Much of this site is made of aromatic and aliphatic side chains, displayed on helices with arginines among them and a loop alongside. The chemical problem for a binder is to cover the greasy parts closely without stranding polar groups away from water. The target is a putative transcriptional regulator from Nocardia, possibly just one domain of it, and the binder is a nanobody. Every structure and binding effect here came from a prediction model, so each is an informed guess rather than a measurement.

Target sequence: MDFVNQRVSENAATPFTTVMARVAAAEMAVLDLLARVPWLTVTQLAAEIELDQWVVRWAVIRLGTQRLIERRGGPDTDAWRITWRGKAFLKQIARDLEPRGRT

Starting nanobody: QVQLQESGGGLVQPGGSLRLSCAASGSISDEDFVGWYRQAPGKQREPVAISFTPDYPAYAEPVKGRFTISRDNAQNKVYLQMNSLKPEDTAVYYCWLYVWDTMEGSWGQGTQVTVSS

Folding the sequences together gives this model.
């Protein structure tokens, strides 16, 4: 009982920087998963990545706004796939993360 | 598109409190994001507080511990309780709603908050 109340209390004053770090990690996980498996819903993405649905919703909004992912069909569809821009973005990130000092 | 109307702004002395209200013309659901942004003269609009779910608010560092966002989905209302106000909180405060079902963001007209001696 006390731990449930404490968890709610701990989330009540979360700073944006903590949220944005979670969302940035979720964005990368979503892109990586959609690069392998197209047309996943937020529920499916959240379950596979093991994140709260709201974190994944925020991540897909941000990725969609940047045109790195796209929805299937109309506005009532919740299935997403990676775009060519999203694939290019993943390749650029992979290059940026490689060690540069290989002497 | 949902329309938003803010109220509760005004003039207040440093250390004072204000409660902003925002009435939405349509339904707010738990999946929707609601929040408050502000814009001081000569600055860009910045987020102040966002409720990602009814149970998960987040805040900008300058207002953390002083401001509290809440929402009442049953009444289609969003609130911002602002305590211990400082002159640097002077800005136009905008209500913001992102409706997940339509993927559409909406802004209110803004309400002026002025903190001055």
């Amino acid at each position: 009982m006390d731990f449930v109340n404490q968890r709610v209390s701990e989330n009540a004053a979360t700073p944006f920087t903590t949220v944005m770090a979670r969302v940035a990690a979720a964005e990368m996980a979503v892109l990586d998963l959609l690069a392998r498996v197209p047309w996943l819903t937020v529920t499916q993405l959240a379950a596979e990545i093991e994140l709260d649905q709201w974190v994944v919703r925020w991540a897909v909004i941000r990725l969609g706004t940047q045109r790195l992912i796209e929805r299937r069909g109309g506005p009532d569809t919740d299935a997403w796939r990676i775009t060519w821009r999203g694939k290019a973005f993943l390749k650029q990130i992979a290059r940026d993360l490689e060690p540069r000092g290989r002497t | 598109q949902v329309q938003l109307q803010e109220s509760g702004g005004g003039l207040v002395q440093p250390g004072g409190s204000l409660r902003l209200s925002c009435a939405a013309s349509g339904s707010i659901s738990d999946e929707d994001f609601v929040g408050w942004y502000r814009q001081a003269p000569g600055k860009q609009r910045e987020p102040v507080a966002i409720s990602f779910t009814p149970d998960y608010p987040a805040y900008a560092e300058p207002v953390k511990g002083r401001f509290t966002i809440s929402r009442d989905n049953a009444q289609n209302k969003v609130y911002l309780q602002m305590n211990s106000l400082k002159p640097e909180d002077t800005a136009v405060y905008y209500c913001w709603l992102y409706v997940w079902d339509t993927m559409e963001g909406s802004w209110g007209q803004g309400t002026q908050v002025t903190v001055s001696s």

Residues are numbered sequentially along each chain, without an antibody numbering scheme. Each round edited the reference, meaning the best design up to that point.

Round 1 put arginine in place of the binder's Pro57, in CDR2, and predicted binding was about the same. Proline had rested against Ala12 of the target, whereas arginine only grazed Asn11, Ala12 and Thr14. The binder's Tyr56 also lost its contact with Thr14. The long, charged side chain apparently found little to hold, and the edit was not kept.

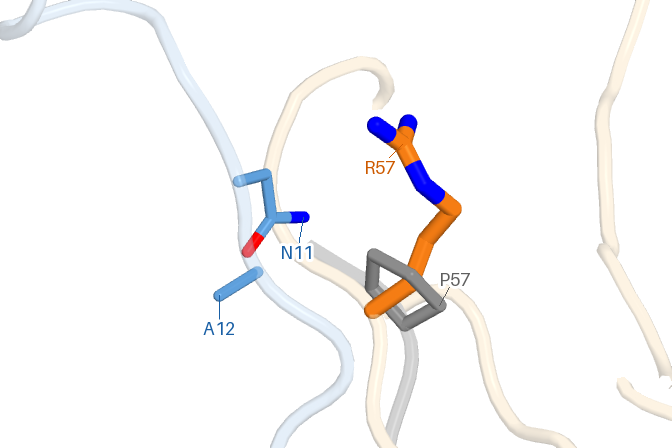
Arginine in place of Pro57 near target Asn11 and Ala12, with the old side chain gray, the new one orange and target residues blue. In every panel, a dashed line is a polar contact in that particular model; the discussion ignores those that don't recur across predictions.

Round 2 tried aspartate in place of Phe33, in CDR1. Predicted affinity fell sharply. The phenyl ring had lain against the target's Arg57, Trp58 and Ile61, and the variant could not be placed reliably. Aspartate might pair with an arginine, but it probably could not replace a broad nonpolar face. Phe33 stayed.

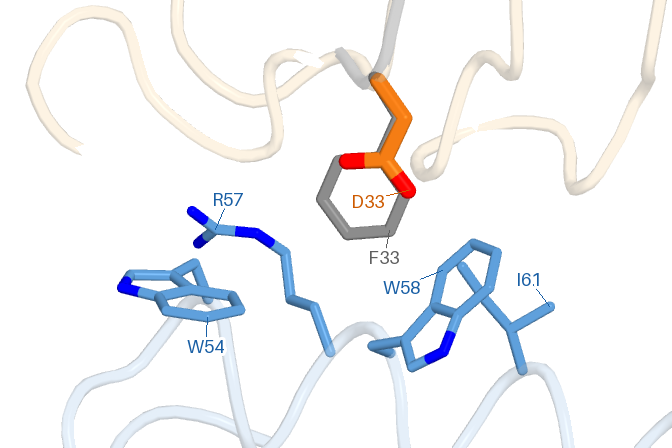
Aspartate in place of Phe33, overlaid on the reference pose, with target Trp54, Arg57, Trp58 and Ile61.

Round 3 combined serine in place of Tyr56 with phenylalanine in place of Ala58, both in CDR2. The predicted effect was strongly negative, and both were dropped. Tyrosine had touched the target's Thr14 and Trp54 and hydrogen-bonded to Arg22, while alanine sat against Phe16. With no dependable pose, lost packing could not be told apart from added crowding.

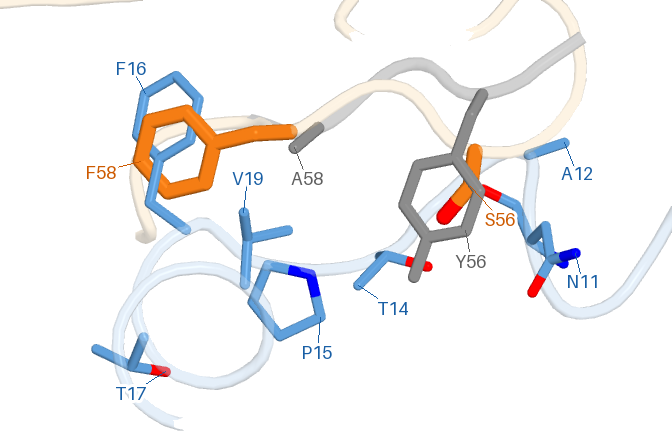
Serine and phenylalanine in place of Tyr56 and Ala58, overlaid on the reference pose, with target residues including Thr14, Phe16 and Val19.

In round 4, asparagine in place of Phe52 made predicted binding much weaker. This CDR2 ring had nestled among the target's Val19, Trp54 and Trp58. A small amide would presumably leave that oily patch poorly covered, and no convincing complex emerged. The reference kept its phenylalanine.

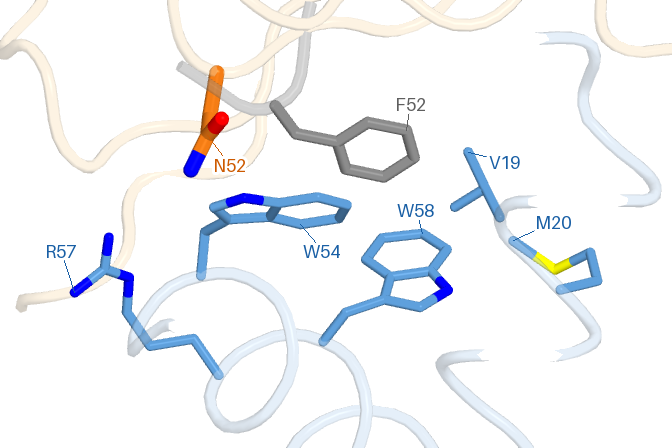
Asparagine in place of Phe52, overlaid on the reference pose, with target Val19, Trp54 and Trp58 among the residues drawn.

Round 5 placed glycine in place of Asp101, in CDR3, with essentially no predicted effect. Aspartate had only brushed the target's Arg71, Pro75 and Asp76, and glycine made no lasting contact. The carboxylate seemed to contribute little, but removing it earned nothing, so the reference stood.

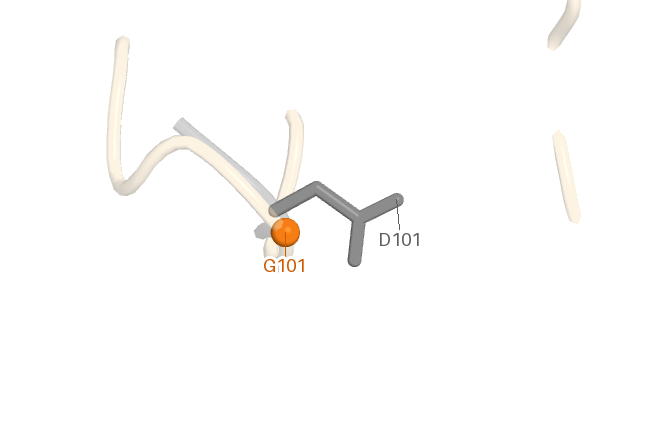
Glycine in place of Asp101, with no target residue close enough to draw.

Round 6 brought glutamine in place of Trp100, also in CDR3. This was predicted to diminish binding greatly and was discarded. The indole had spanned the target's Val42, Arg57, Val60 and Ile61. The variant's position was uncertain, but a flexible polar chain is a likely mismatch for so hydrophobic a surface.

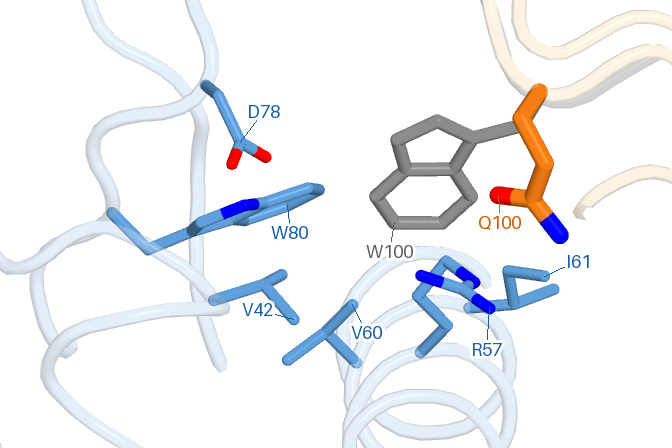
Glutamine in place of Trp100, overlaid on the reference pose, with target residues including Val42, Arg57, Val60 and Ile61.

With glycine in place of Pro57 in round 7, predicted affinity held roughly steady. Proline's packing on the target's Ala12 gave way to faint contacts with Asn11, Ala12 and Thr14, while the binder's Ala58 gained contact with Val19. Like arginine, glycine suggested a tolerant position, and it was not adopted either.

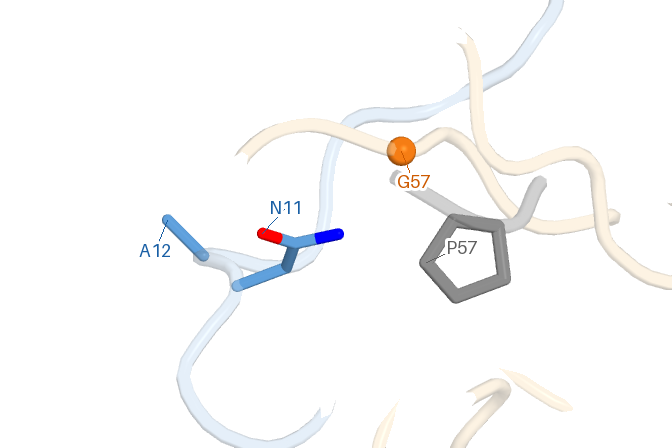
Glycine in place of Pro57, beside target Asn11 and Ala12.

Round 8 tested isoleucine in place of Trp100, and predicted binding was again far weaker. No trustworthy pose replaced the one in which tryptophan covered the target's Val42, Arg57, Val60 and Ile61. Since both glutamine and isoleucine fared badly, the size and flatness of the indole probably mattered beyond mere hydrophobicity. Trp100 remained.

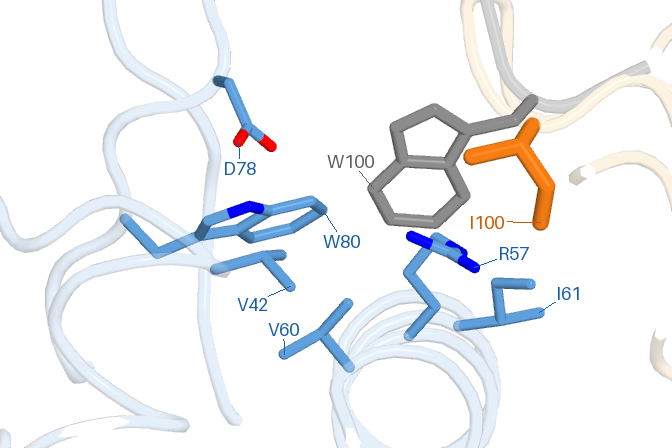
Isoleucine in place of Trp100, overlaid on the reference pose, with target residues including Val42, Arg57, Val60 and Ile61.

Round 9 introduced tryptophan in place of Tyr59, in CDR2. The predicted effect was neutral. Tryptophan retained tyrosine's backbone hydrogen bonds with the backbone of target Thr14 and Phe16, packed against Ala13, Thr14 and Pro15, and hydrogen-bonded to the backbone of Ala13. The binder's Pro57 also gained packing on Ala13 and a backbone bond with Thr14. The contacts did not explain why these additions brought no benefit, and the edit was set aside.

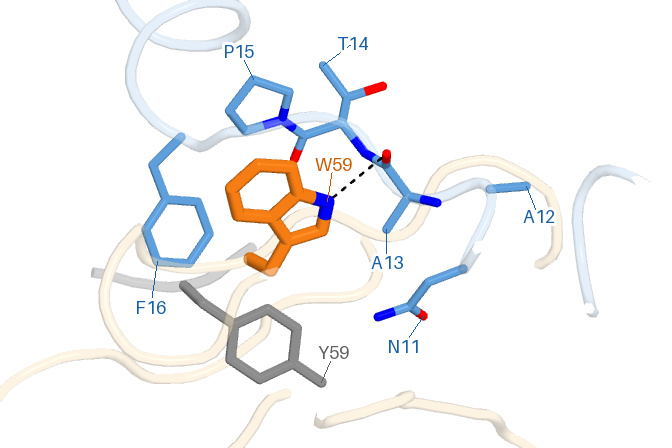
Tryptophan in place of Tyr59, beside the target stretch from Asn11 to Phe16.

Round 10 paired tyrosine in place of Phe33 with leucine in place of Tyr59. Predicted affinity fell steeply, and neither was kept. The old residues had supplied packing on the target's Arg57, Trp58 and Ile61 and backbone bonds to Thr14 and Phe16, but the variant had no reliable pose. A buried hydroxyl or disturbed backbone pairing could each have been responsible.

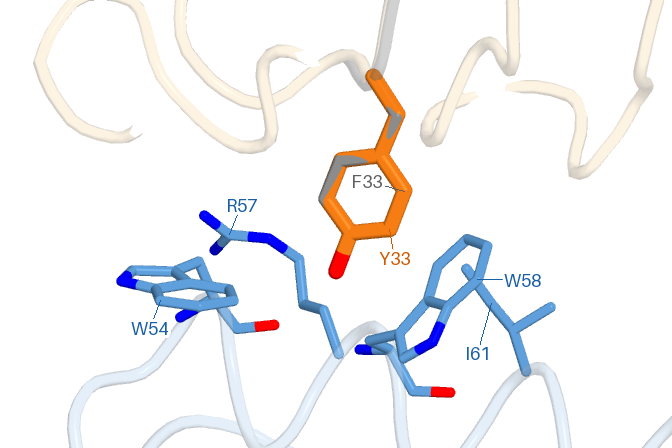
Tyrosine in place of Phe33, overlaid on the reference pose, with target Trp54, Arg57, Trp58 and Ile61.

Round 11 used valine in place of Glu31, in CDR1, and valine in place of Ala58. Together they were predicted to diminish binding severely, so the reference was unchanged. Glutamate had lain against the target's Arg57, and alanine against Phe16. The new complex was too uncertain to read. Losing a complementary charge might have hurt, as might added bulk at position 58, which was also enlarged in round 3.

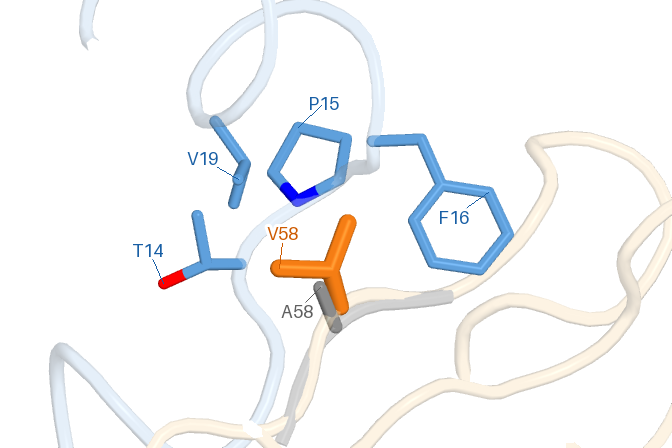
Valine in place of Ala58, overlaid on the reference pose, with target Thr14, Pro15, Phe16 and Val19.

In round 12, glycine in place of Tyr56 had a large negative predicted effect and was rejected. It removed the side chain that had met the target's Thr14, Trp54 and Arg22, leaving no credible pose. Made alone, this edit showed that position 56 mattered, though not whether through its ring, its hydroxyl or the loop's shape.

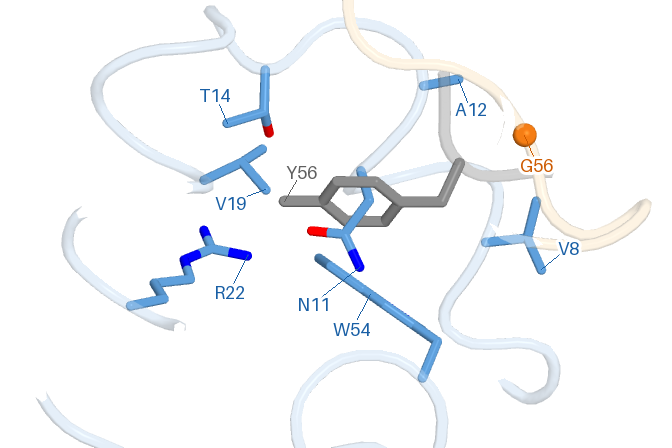
Glycine in place of Tyr56, with target residues including Thr14, Val19, Arg22 and Trp54.

Round 13 joined asparagine in place of Pro57 with serine in place of Asp101. Predicted binding was stronger, and this design became the reference. Asparagine gave up proline's packing on the target's Ala12 and merely skimmed Asn11 and Thr14. Serine stayed lightly in touch with Arg71 and Pro75, but no longer with Asp76. Such faint contacts did not account for the gain, and neither edit could be credited alone.

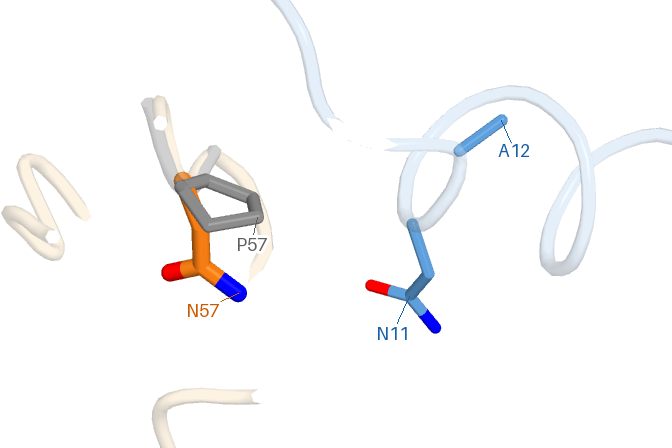
Asparagine in place of Pro57, beside target Asn11 and Ala12.

Round 14 put arginine in place of Tyr56, and predicted affinity fell. In the new reference, tyrosine packed on the target's Thr14, Val19 and Trp54 and hydrogen-bonded to Arg22. Arginine held on to Trp54 alone. It probably covered the patch less well and may have been repelled by Arg22, so it was not carried forward.

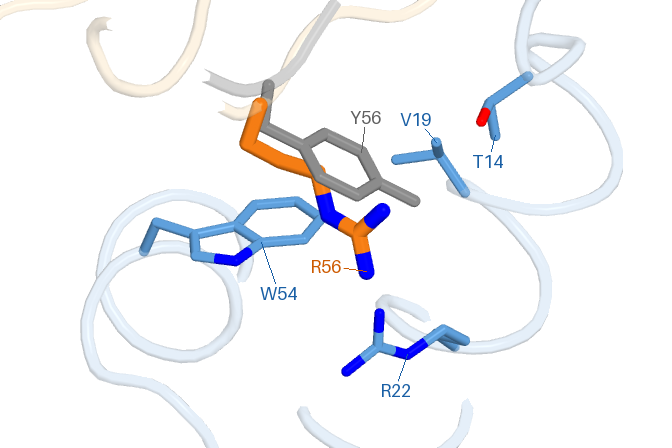
Arginine in place of Tyr56, with target Thr14, Val19, Arg22 and Trp54.

With tryptophan in place of Phe33 in round 15, predicted binding was much weaker. Phenylalanine's fit against the target's Arg57, Trp58 and Ile61 gave way to an unresolved pose. Given the aspartate result, this space seemed to require a nonpolar side chain of a particular size. The reference stayed as it was.

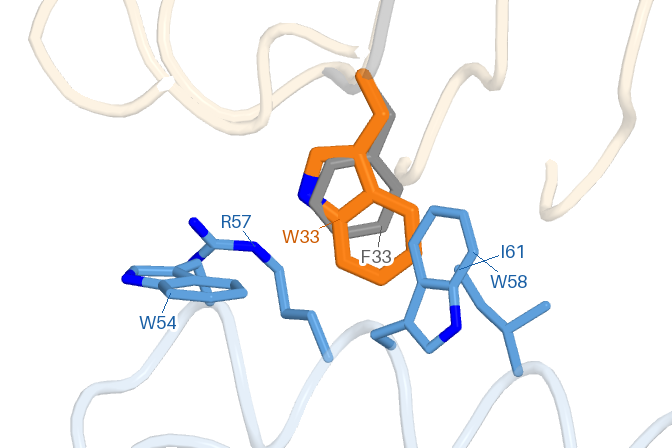
Tryptophan in place of Phe33, overlaid on the reference pose, with target Trp54, Arg57, Trp58 and Ile61.

Round 16 tried phenylalanine in place of Tyr56. The predicted effect was positive, and the edit entered the reference. The ring preserved the packing on the target's Thr14, Val19 and Trp54 while giving up the hydrogen bond to Arg22. Taken with glycine and arginine, this pointed to the ring as the useful part. Perhaps the hydroxyl's bond had not repaid the cost of shedding water.

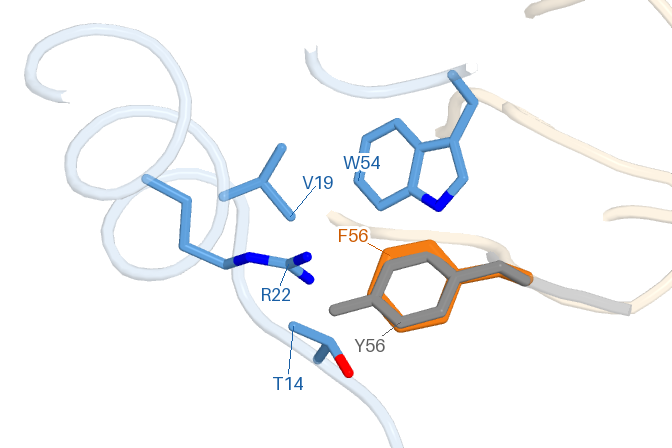
Phenylalanine in place of Tyr56, with target Thr14, Val19, Arg22 and Trp54.

In round 17, aspartate in place of Gly105, in CDR3, was predicted to boost binding and was kept. Neither residue made persistent contact with the target, so the interface offered no direct explanation. An effect on loop shape or overall charge was possible.

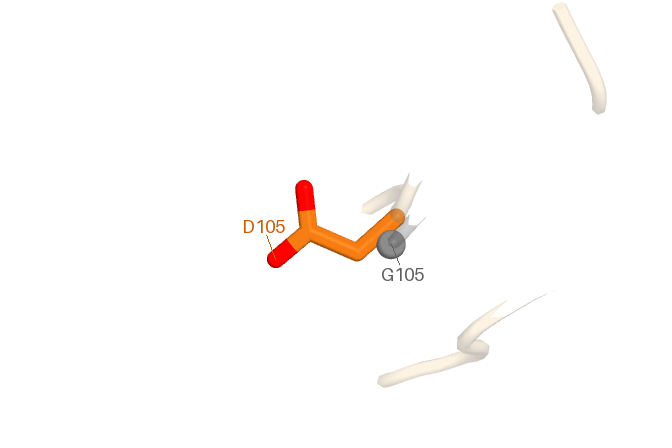
Aspartate in place of Gly105, with no target residue close enough to draw.

That design was the best overall, carrying Phe56, Asn57, Ser101 and Asp105. Its predicted binding was far stronger than the starting nanobody's, and its interface was modelled with confidence.

Final nanobody: QVQLQESGGGLVQPGGSLRLSCAASGSISDEDFVGWYRQAPGKQREPVAISFTPDFNAYAEPVKGRFTISRDNAQNKVYLQMNSLKPEDTAVYYCWLYVWSTMEDSWGQGTQVTVSS

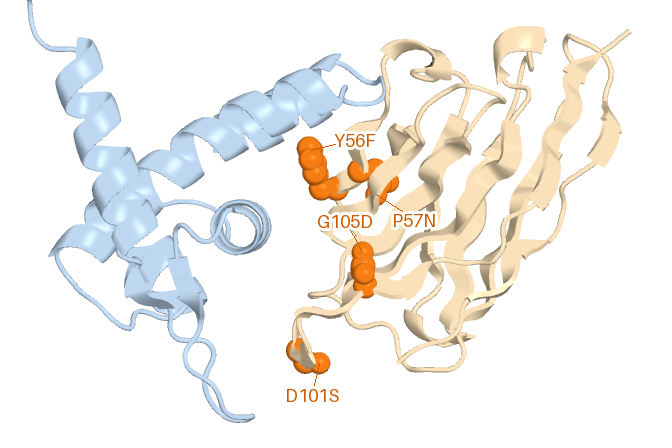
The whole final complex, with the target pale blue, the binder pale orange and side chains that differ from the start as orange spheres.

For this target, the predictions favor well-fitted aromatic rings: binder Phe33 against target Arg57, Trp58 and Ile61, Phe52 against Val19, Trp54 and Trp58, Phe56 against Thr14, Val19 and Trp54, and Trp100 across Val42, Arg57, Val60 and Ile61. They disfavor small or polar replacements at those positions, as well as a larger ring at 33.

The modelled interface also relies on backbone pairing between the binder's Tyr59 and target Thr14 and Phe16, with the binder's Pro47, Ile50, Ala58 and Ala60 gathered around Phe16. Keeping Ala58 small and Glu31 beside the target's Arg57 looks prudent, although neither was edited alone. At the margins, the predictions favor binder Asn57 and Ser101 as a pair, plus Asp105. Extra contacts or hydrogen bonds should not be assumed to help, since predicted affinity here seemed to depend most on the fit of the rings.